Reading a Predicted Interface: A Small Helical Binder on Lipoprotein Signal Peptidase

The target is lipoprotein signal peptidase from Alphaproteobacteria, a membrane enzyme that cuts the signal peptides from bacterial lipoproteins. Its binding site poses a mixed chemical problem. Much of the surface is greasy, built from leucine, isoleucine, valine, phenylalanine and tryptophan side chains on helices and strands. Scattered among these are aspartates and arginines, whose charges are costly to bury without a partner, and strand edges whose backbone groups can hydrogen bond. A binder therefore has to cover oily surface and answer charge and polarity in the right places.

Every effect on binding described here comes from a structure prediction model, as do the structures themselves; none has been measured in a laboratory. Whether any of these designs really binds is unknown.

Target sequence: MRQSQLRLFGFTIVMIAVTLDQLSKWWIITTVMDPPRVIPITSFFNLVLGLNRGVSFGMFGTSSEIGRWVLTALALGITASLTVWLWRTKTMRLTAALALIIGGAIGNICDRVNIGAVVDFLDFHLGGYHWPAFNVADTGITIGAALIIAEAFAKDNPTGSS

Starting binder sequence: MFSYKKLAKRFEKYLDSNYSEDDEEYKLLKSKFENGEGKDEERIPFLSEFLAALAKLAKNSKNGDEILFIAYFIYYVITFFL

Structure prediction before any mutation:
Amino acid sequence: MRQSQLRLFGFTIVMIAVTLDQLSKWWIITTVMDPPRVIPITSFFNLVLGLNRGVSFGMFGTSSEIGRWVLTALALGITASLTVWLWRTKTMRLTAALALIIGGAIGNICDRVNIGAVVDFLDFHLGGYHWPAFNVADTGITIGAALIIAEAFAKDNPTGSS
Amino acid sequence: MFSYKKLAKRFEKYLDSNYSEDDEEYKLLKSKFENGEGKDEERIPFLSEFLAALAKLAKNSKNGDEILFIAYFIYYVITFFL
């Protein structure tokens, strides 16, 4: 593929990921969690409403307006770095991986800008343990990260044989 | 337009109107709503074990340094910004 086609492919994935993330969060806030509730879907999966104001850095406190904007600025810097990397990619798989991470990051940045907290609503649990609630953006970032790691191992073993 | 303060106030109003503080469902709903702030403390041990396993695999890879750089970069992104 030509590099301009890879860039368009990546941008398209970014837009889809951001759109799906933001629509799911809008649906959760306006419809599913009005009123707030825990919705058991299966014995290991619930829908919840969580609002994540970010990591606690002491001086950056999760309840402060300064902390909100510091986290947003750091996320924008990292997203910009990933976008530069996407612009220089040579493969569809790395392009898709970076686009998923960028799209998820933008989705969470939008929440911090518009709401002041990231919306989390996917609650998986097993044996009384609950993994922290997450969202579509986090899912995209995780899949993208896994794809980048897989790409690095594929370079190590390009024929697919170990 | 939704803001954290408006959503939190709506959530508290609903809880105060429908539950007592001793109610098991009140505690559950409040825990799920507020638990998002503890997300990184629960993720960090899992991510640390994952990175340790990945480092073991990277020792046997000719691309080991690249794999470790990417893994640490992703770890920082997940831990601090998402």
């Amino acid at each position: 593929m030509r590099q301009s086609q890879l860039r368009l492919f990546g941008f398209t994935i970014v837009m889809i990921a951001v759109t799906l993330d933001q629509l799911s969060k809008w649906w959760i806030i306006t419809t599913v969690m009005d009123p707030p509730r825990v919705i058991p879907i299966t014995s290991f999966f619930n829908l919840v409403l969580g609002l994540n104001r970010g990591v606690s850095f002491g001086m950056f406190g999760t309840s402060s307006e300064i902390g909100r904007w510091v986290l947003t600025a750091l996320a924008l810097g990292i997203t910009a770095s990933l976008t530069v990397w996407l612009w220089r990619t040579k493969t569809m798989r790395l392009t898709a991986a970076l686009a998923l991470i960028i799209g998820g990051a933008i989705g969470n940045i939008c929440d911090r800008v518009n709401i002041g907290a990231v919306v989390d609503f996917l609650d998986f649990h097993l044996g009384g343990y609950h993994w922290p609630a997450f969202n579509v953006a986090d899912t995209g970032i995780t899949i993208g990260a896994a794809l980048i790691i897989a790409e690095a191992f594929a370079k190590d073993n390009p024929t697919g044989s170990s | 337009m939704f803001s954290y303060k408006k959503l939190a106030k709506r959530f508290e109003k609903y809880l105060d109107s429908n539950y007592s503080e001793d109610d098991e469902e009140y505690k559950l709903l409040k825990s799920k709503f507020e638990n998002g702030e503890g997300k990184d403390e629960e993720r960090i041990p899992f991510l640390s074990e994952f990175l340790a396993a990945l480092a073991k695999l990277a020792k046997n890879s000719k691309n080991g340094d690249e794999i470790l750089f990417i893994a640490y970069f992703i770890y920082y992104v997940i831990t601090f910004f998402l």

The binder has 82 residues forming four helices joined by loops. In the starting model, helices 1 and 2 lie near the target's strands and neighboring loops, helix 3 crosses the loop around the target's Trp131, and helix 4 runs along its greasy helices. Each variant below is made from the parent sequence, meaning the best design so far, and is compared with it.

1. The first variant carries Leu29→Lys, in helix 2. It is predicted to bind more weakly than the parent sequence, which stays in place. Leu29 packs against the target's Arg37, while the lysine variant gives no pose the model trusts, so its contacts cannot be read. A likely reason is charge: lysine and Arg37 are both positive and would repel each other.

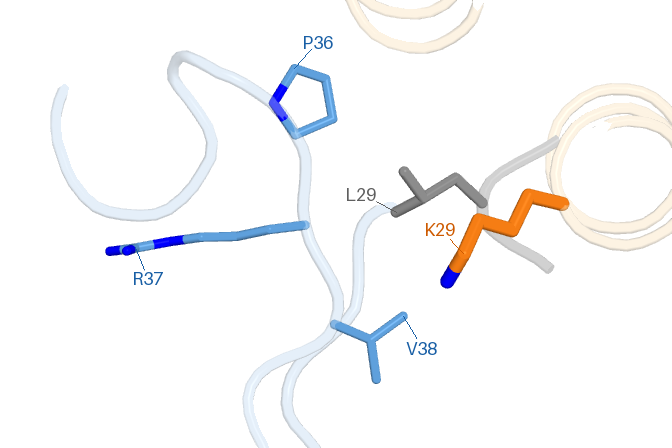
Leu29→Lys near the target's Pro36, Arg37 and Val38, with the old side chain in gray, the new one in orange and the target's residues in blue. In every panel, a dashed line is a polar contact in that particular model; the description keeps to bonds found in a majority of the models.

2. The next variant carries Glu42→Val, in helix 3. Predicted binding is stronger, and this becomes the parent sequence. Glu42 only grazes the target's Tyr129, His130 and Pro132, whereas Val42 packs against Trp131 and Pro132. An uncharged, greasy side chain probably suits this aromatic and proline surface better than a negative one. Away from the change, the backbone of Asn63 gains a hydrogen bond to the target's Asp156.

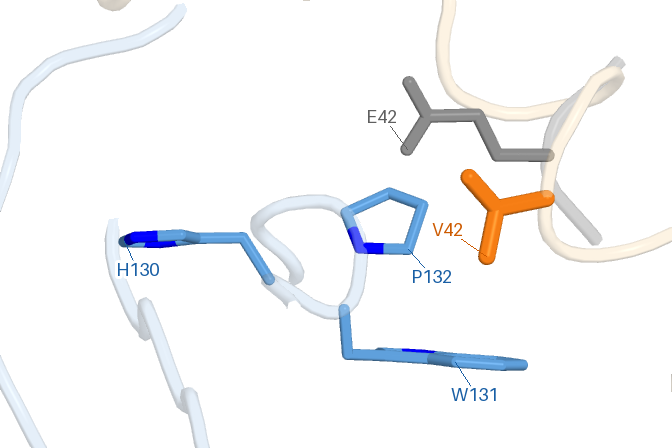
Glu42→Val beside the target's His130, Trp131 and Pro132.

3. This variant combines Ala71→Ile, in helix 4, with Leu82→Pro, at the end of the chain. Together they are predicted to impair binding, and the parent sequence is kept. Residue 71 has no steady target contact before or after. Leu82 uses its backbone to hydrogen bond with the target's Asn52, but Pro82 merely brushes that residue. The whole pose shifts, and Leu54 and Val77 lose their packing on the target's Phe153 and Ile78. The smaller, more rigid proline may fit less well here, though this pair cannot separate the two changes.

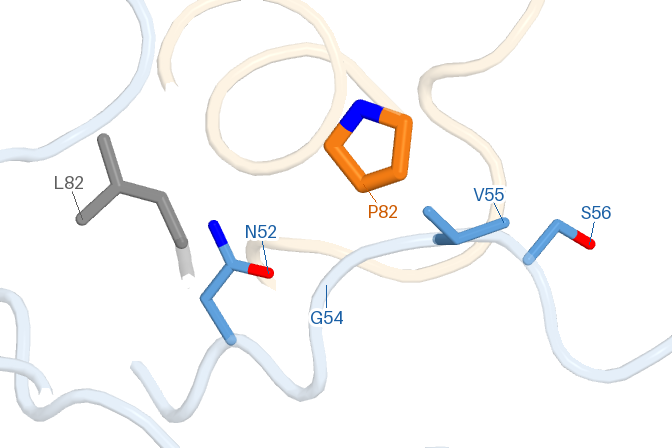
Leu82→Pro near the target's Asn52, Gly54, Val55 and Ser56, with the old binder laid onto the new pose.

4. Three changes come together here: Arg10→Met in helix 1, and Lys39→Leu and Phe46→Ile in helix 3. The variant is less likely to bind, by the model, and the parent sequence stands. Arg10 forms a salt bridge with the target's Asp34, and its side chain hydrogen bonds to the backbone of Ile29; Met10 makes no steady contact. Lys39 forms salt bridges with Asp120 and Asp138, yet Leu39 keeps only the packing on Pro132. Ile46 still packs on Trp131, as Phe46 does. Losing the positive charge of Lys39 beside two aspartates may contribute, but the pose also shifts and the changes are not tested apart.

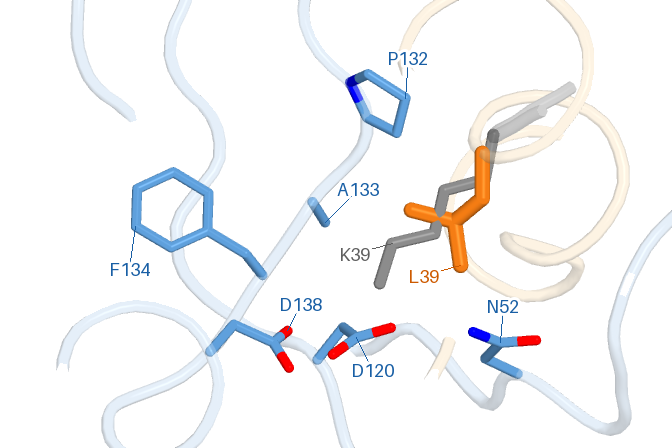
Lys39→Leu among the target's Asn52, Asp120, Pro132, Ala133, Phe134 and Asp138.

5. The change here is Leu7→Thr, in helix 1. Predicted binding is far weaker, so the parent sequence is unchanged. Leu7 packs on the target's Ile29 and Leu51, and the threonine variant yields no trustworthy pose. Threonine is smaller and more polar than leucine, which probably makes it a poor match for this greasy patch.

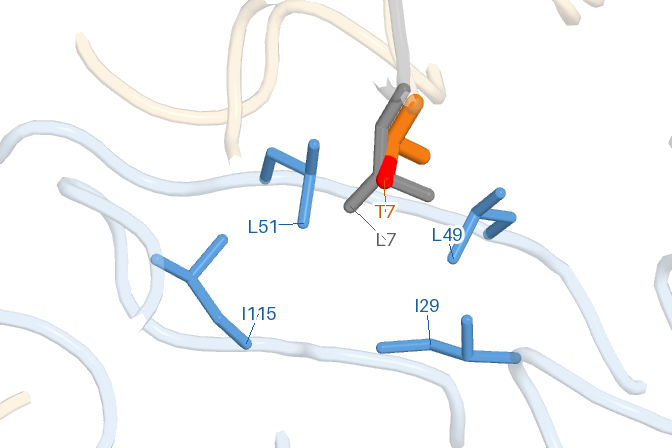
Leu7→Thr near the target's Ile29, Leu49, Leu51 and Ile115.

6. This variant carries Arg43→Met in helix 3, with Ala71→Ile and Phe81→Gln in helix 4. The trio is predicted to improve binding and becomes the parent sequence. Arg43 packs on the target's Trp131, and Met43 extends that packing to Pro132 and Phe134. Ile71 just grazes Phe153. Phe81 packs on Ala75 and Ile78; the side chain of Gln81 instead hydrogen bonds to the backbone of Ala75 and to Thr79, while still packing on Ala75 and now Ala105. Lys39 loses its packing on Pro132 and its hydrogen bond to the backbone of Ala133. Added greasy and polar contacts may outweigh those losses, but no single change can claim the gain.

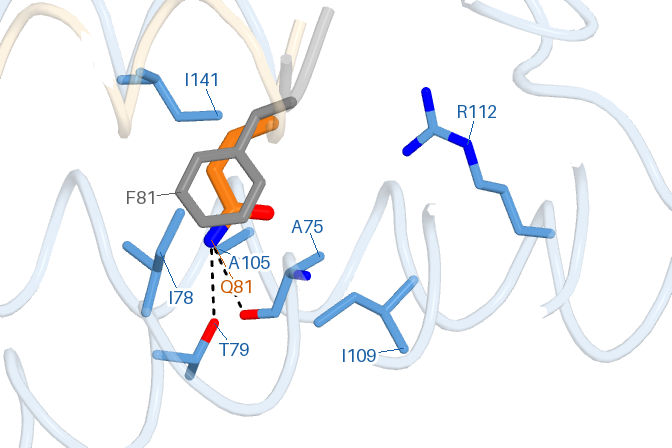
Phe81→Gln among the target's Ala75, Ile78, Thr79, Ala105, Ile109, Arg112 and Ile141.

7. Here Leu82→Pro is made by itself. Binding is predicted to be far weaker, and the parent sequence remains. In this parent, Leu82 packs on the target's Asp138 and Ile141 as well as hydrogen bonding through its backbone to Asn52. With proline there is no reliable pose to inspect. The result does isolate the change, and proline's smaller greasy surface is a plausible part of the problem.

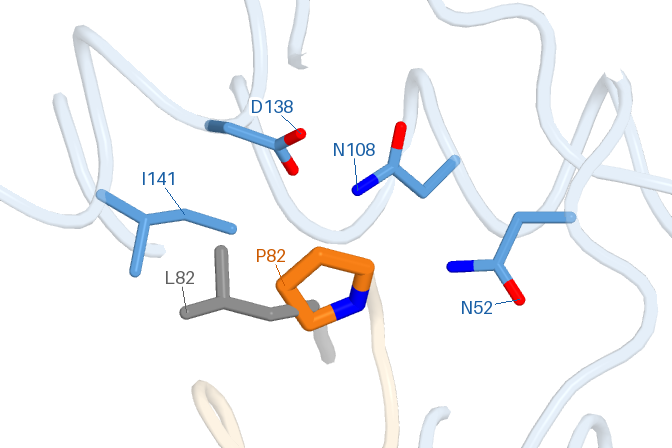
Leu82→Pro near the target's Asn52, Asn108, Asp138 and Ile141.

8. This variant pairs Gly38→Phe, in helix 3, with Ile78→Asn, in helix 4. By the model it is less likely to bind, and the parent sequence is retained. Gly38 scarcely meets the target's Pro132, while Phe38 packs on both His130 and Pro132. The binder's Ile78 has no steady contact, and Asn78 only skims Ala105 and Ile141. Thus both altered positions gain some contact, yet the pose shifts: Asn35 loses its packing on Asp120, and the backbone of Asn63 loses its hydrogen bond to Asp156. The contacts give no clear reason for the result.

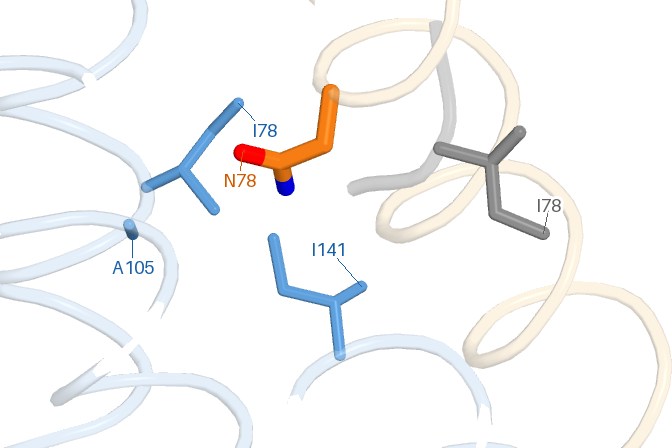
The binder's Ile78→Asn near the target's Ile78, Ala105 and Ile141.

9. The single change is Asp40→Ser, in helix 3. It is predicted to impair binding, leaving the parent sequence as it was. Both side chains only graze the target's Val55, so the local contacts do not explain the drop. Elsewhere, Leu54 loses its packing on Phe153 and Gln81 its hydrogen bond to the backbone of Ala75, while Lys39 regains contacts with Pro132 and Ala133.

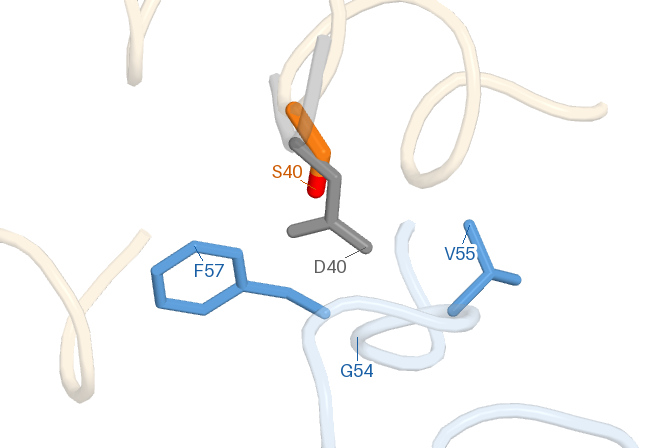
Asp40→Ser near the target's Gly54, Val55 and Phe57.

10. Now Leu54→Met is made, in helix 3. Predicted binding is about the same, and the parent sequence is kept. Either side chain packs on the target's Ile149 and Phe153. Leucine and methionine are both greasy and similar in size, which probably explains why the swap matters so little.

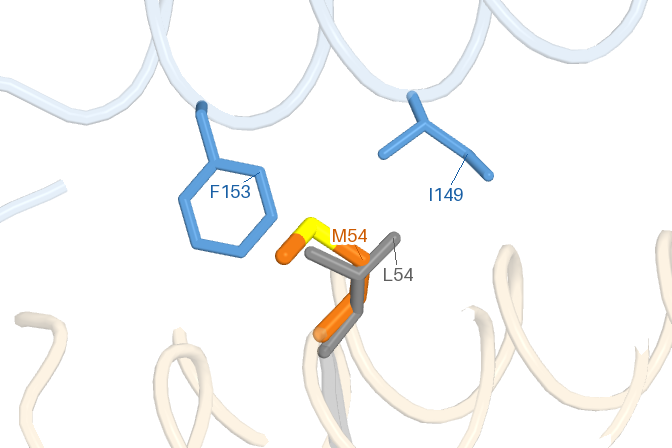
Leu54→Met beside the target's Ile149 and Phe153.

11. Position 7 changes again, this time as Leu7→Phe. The model sees essentially no difference in binding, and the parent sequence is not replaced. Phe7 packs on the target's Leu49 and Leu51, whereas Leu7 packs on Ile29 and Leu51. Nearby, the side chain of Arg10 loses its hydrogen bond to the backbone of Ile29. Phenylalanine is larger but still greasy, which may be why this patch tolerates it.

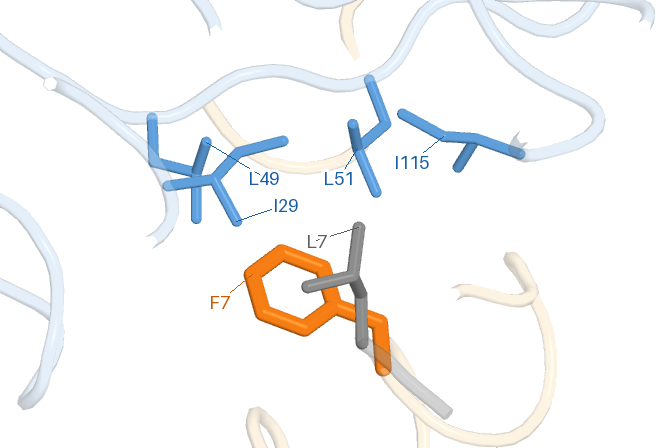
Leu7→Phe near the target's Ile29, Leu49, Leu51 and Ile115.

12. Two changes are combined here, Ile78→Asn and Leu82→Pro. The variant is predicted to bind far more weakly, and the parent sequence holds. Asn78, like Ile78 before it, has no steady contact. Pro82 loses the contacts of Leu82 with the target's Asn52, Asp138 and Ile141, and barely meets Arg112 instead. As the pose shifts, Asn35 gives up its backbone pairing with Leu51, and Val42 its packing on Trp131. The loss of Leu82 likely matters, since proline there also does badly alone; any part played by Asn78 is unclear.

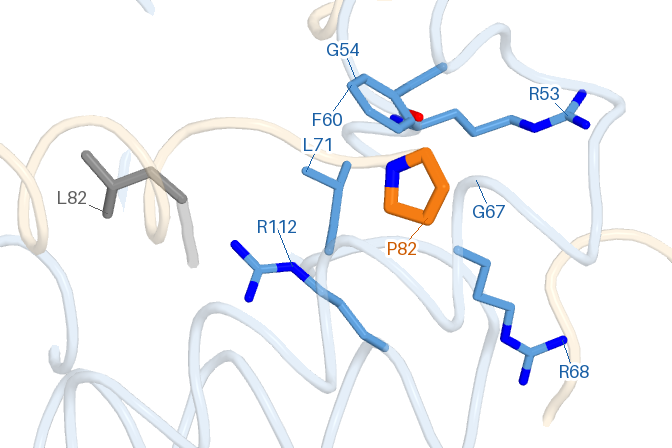
Leu82→Pro near the target's Arg53, Gly54, Phe60, Gly67, Arg68, Leu71 and Arg112, with the old binder laid onto the new pose.

13. This variant joins Ser61→Ala, in the loop before helix 4, to Leu82→Ala. Predicted binding is far weaker, and the parent sequence carries on. Ser61 hydrogen bonds to the target's Asp156; Ala61 makes no steady contact, although neighboring Asn60 picks up a bond to the same aspartate. Ala82 packs on Val55 rather than keeping leucine's contacts with Asn52, Asp138 and Ile141. The pose shifts too. Alanine's small side chain may cover too little surface at position 82, but the two changes are not separated.

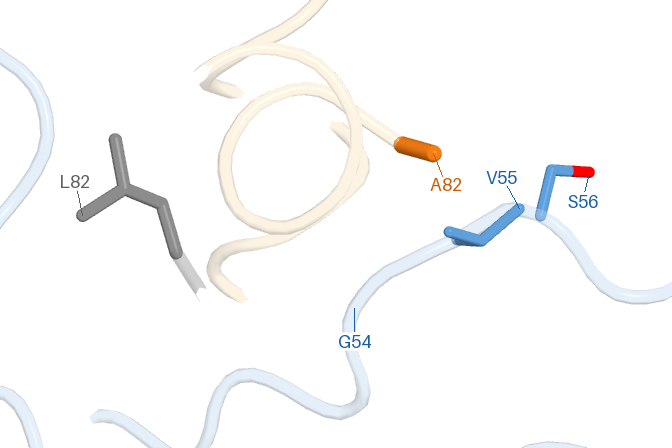
Leu82→Ala near the target's Gly54, Val55 and Ser56, with the old binder laid onto the new pose.

14. The changes here are Phe2→Pro, near the start of the chain, and Phe33→Met, in helix 2. The pair is more likely to bind, by the model, and becomes the parent sequence. Pro2 keeps the packing on the target's Ile29 but not on Thr30. Met33 still packs on Leu49 and Leu51, without the backbone pairing to Leu51 that Phe33 has. Met1 now packs on Ile29 and Ile115, while Arg10 loses its contacts with Ile29 and Asp34. The new greasy contacts of Met1 may help offset those losses, though the two changes cannot be credited separately.

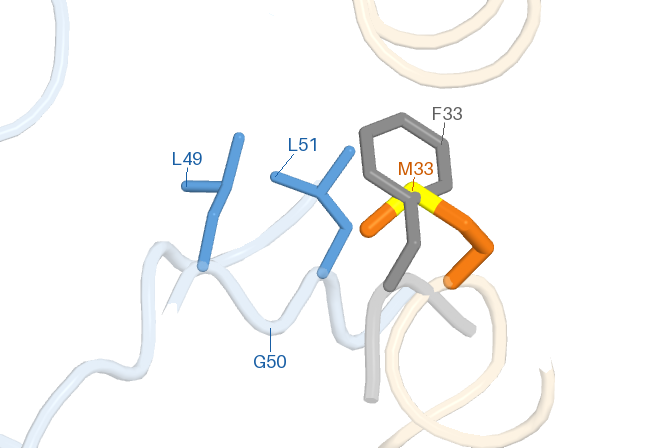
Phe33→Met beside the target's Leu49, Gly50 and Leu51.

15. Three changes appear together: Lys32→Ile in helix 2, and Ile78→Asn and Thr79→Val in helix 4. Binding is predicted to be far weaker, so the parent sequence stays. Lys32 packs on the target's Val48 and forms a salt bridge with Asp123; Ile32 retains only the packing. Asn78 barely reaches Ile141 and Ala145, and Val79 loses a faint touch on Val55. Glu34 also loses its salt bridge with Arg53. Leaving Asp123 without its positive partner is a plausible cost, but the combination leaves the blame shared.

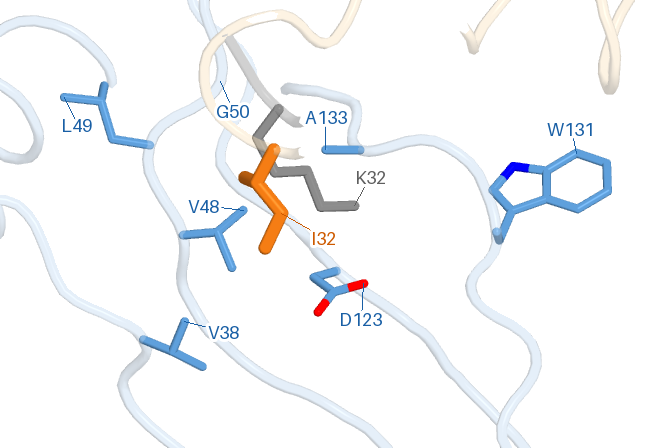
Lys32→Ile among the target's Val38, Val48, Leu49, Gly50, Asp123, Trp131 and Ala133.

16. Leu82→Pro is made once more, now alone in the newer parent sequence. It is again predicted to impair binding greatly, and the parent sequence is unchanged. Leu82 has the same contacts as before, with the target's Asn52, Asp138 and Ile141, and the proline variant again lacks a dependable pose. As before, proline's smaller greasy surface may be part of the reason.

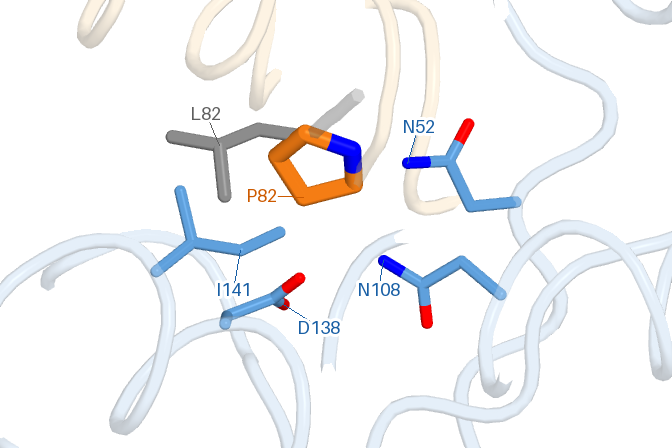
Leu82→Pro in the newer parent sequence, near the target's Asn52, Asn108, Asp138 and Ile141.

The best design overall is the parent sequence from variant 14. It carries Phe2→Pro, Phe33→Met, Glu42→Val, Arg43→Met, Ala71→Ile and Phe81→Gln, and is predicted to bind far more tightly than the starting design.

Final binder sequence: MPSYKKLAKRFEKYLDSNYSEDDEEYKLLKSKMENGEGKDEVMIPFLSEFLAALAKLAKNSKNGDEILFIIYFIYYVITFQL

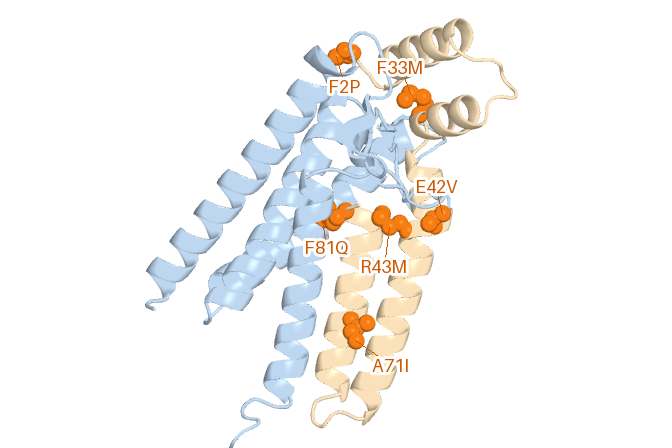
The whole final complex, with the target in pale blue, the binder in pale orange and the side chains that differ from the start shown as orange spheres.

What does this target want from a binder? The predictions favor greasy side chains where the surface is greasy. Position 7 accepts leucine or phenylalanine against the target's Leu51 and its neighbors, but not threonine. Position 54 accepts leucine or methionine against Ile149 and Phe153. Position 82 favors leucine: proline fails there even alone, and alanine fares badly alongside a second change. Around Trp131 and Pro132, valine at position 42 is favored over glutamate, and methionine at position 43 belongs to a successful trio.

Charge needs matching. Lysines at positions 32 and 39 sit well beside the target's Asp123, Asp120 and Asp138, and replacing them with greasy residues accompanies weaker predicted binding, though never in isolation. Position 29, near Arg37, is a place to avoid lysine. At position 81, glutamine can combine packing with hydrogen bonds to Ala75 and Thr79, but its benefit is not isolated either. The same caution covers proline at position 2 and methionine at position 33, which are tested only as a pair. Finally, Asp40 is best left alone: serine there lowers predicted binding for reasons the contacts do not reveal.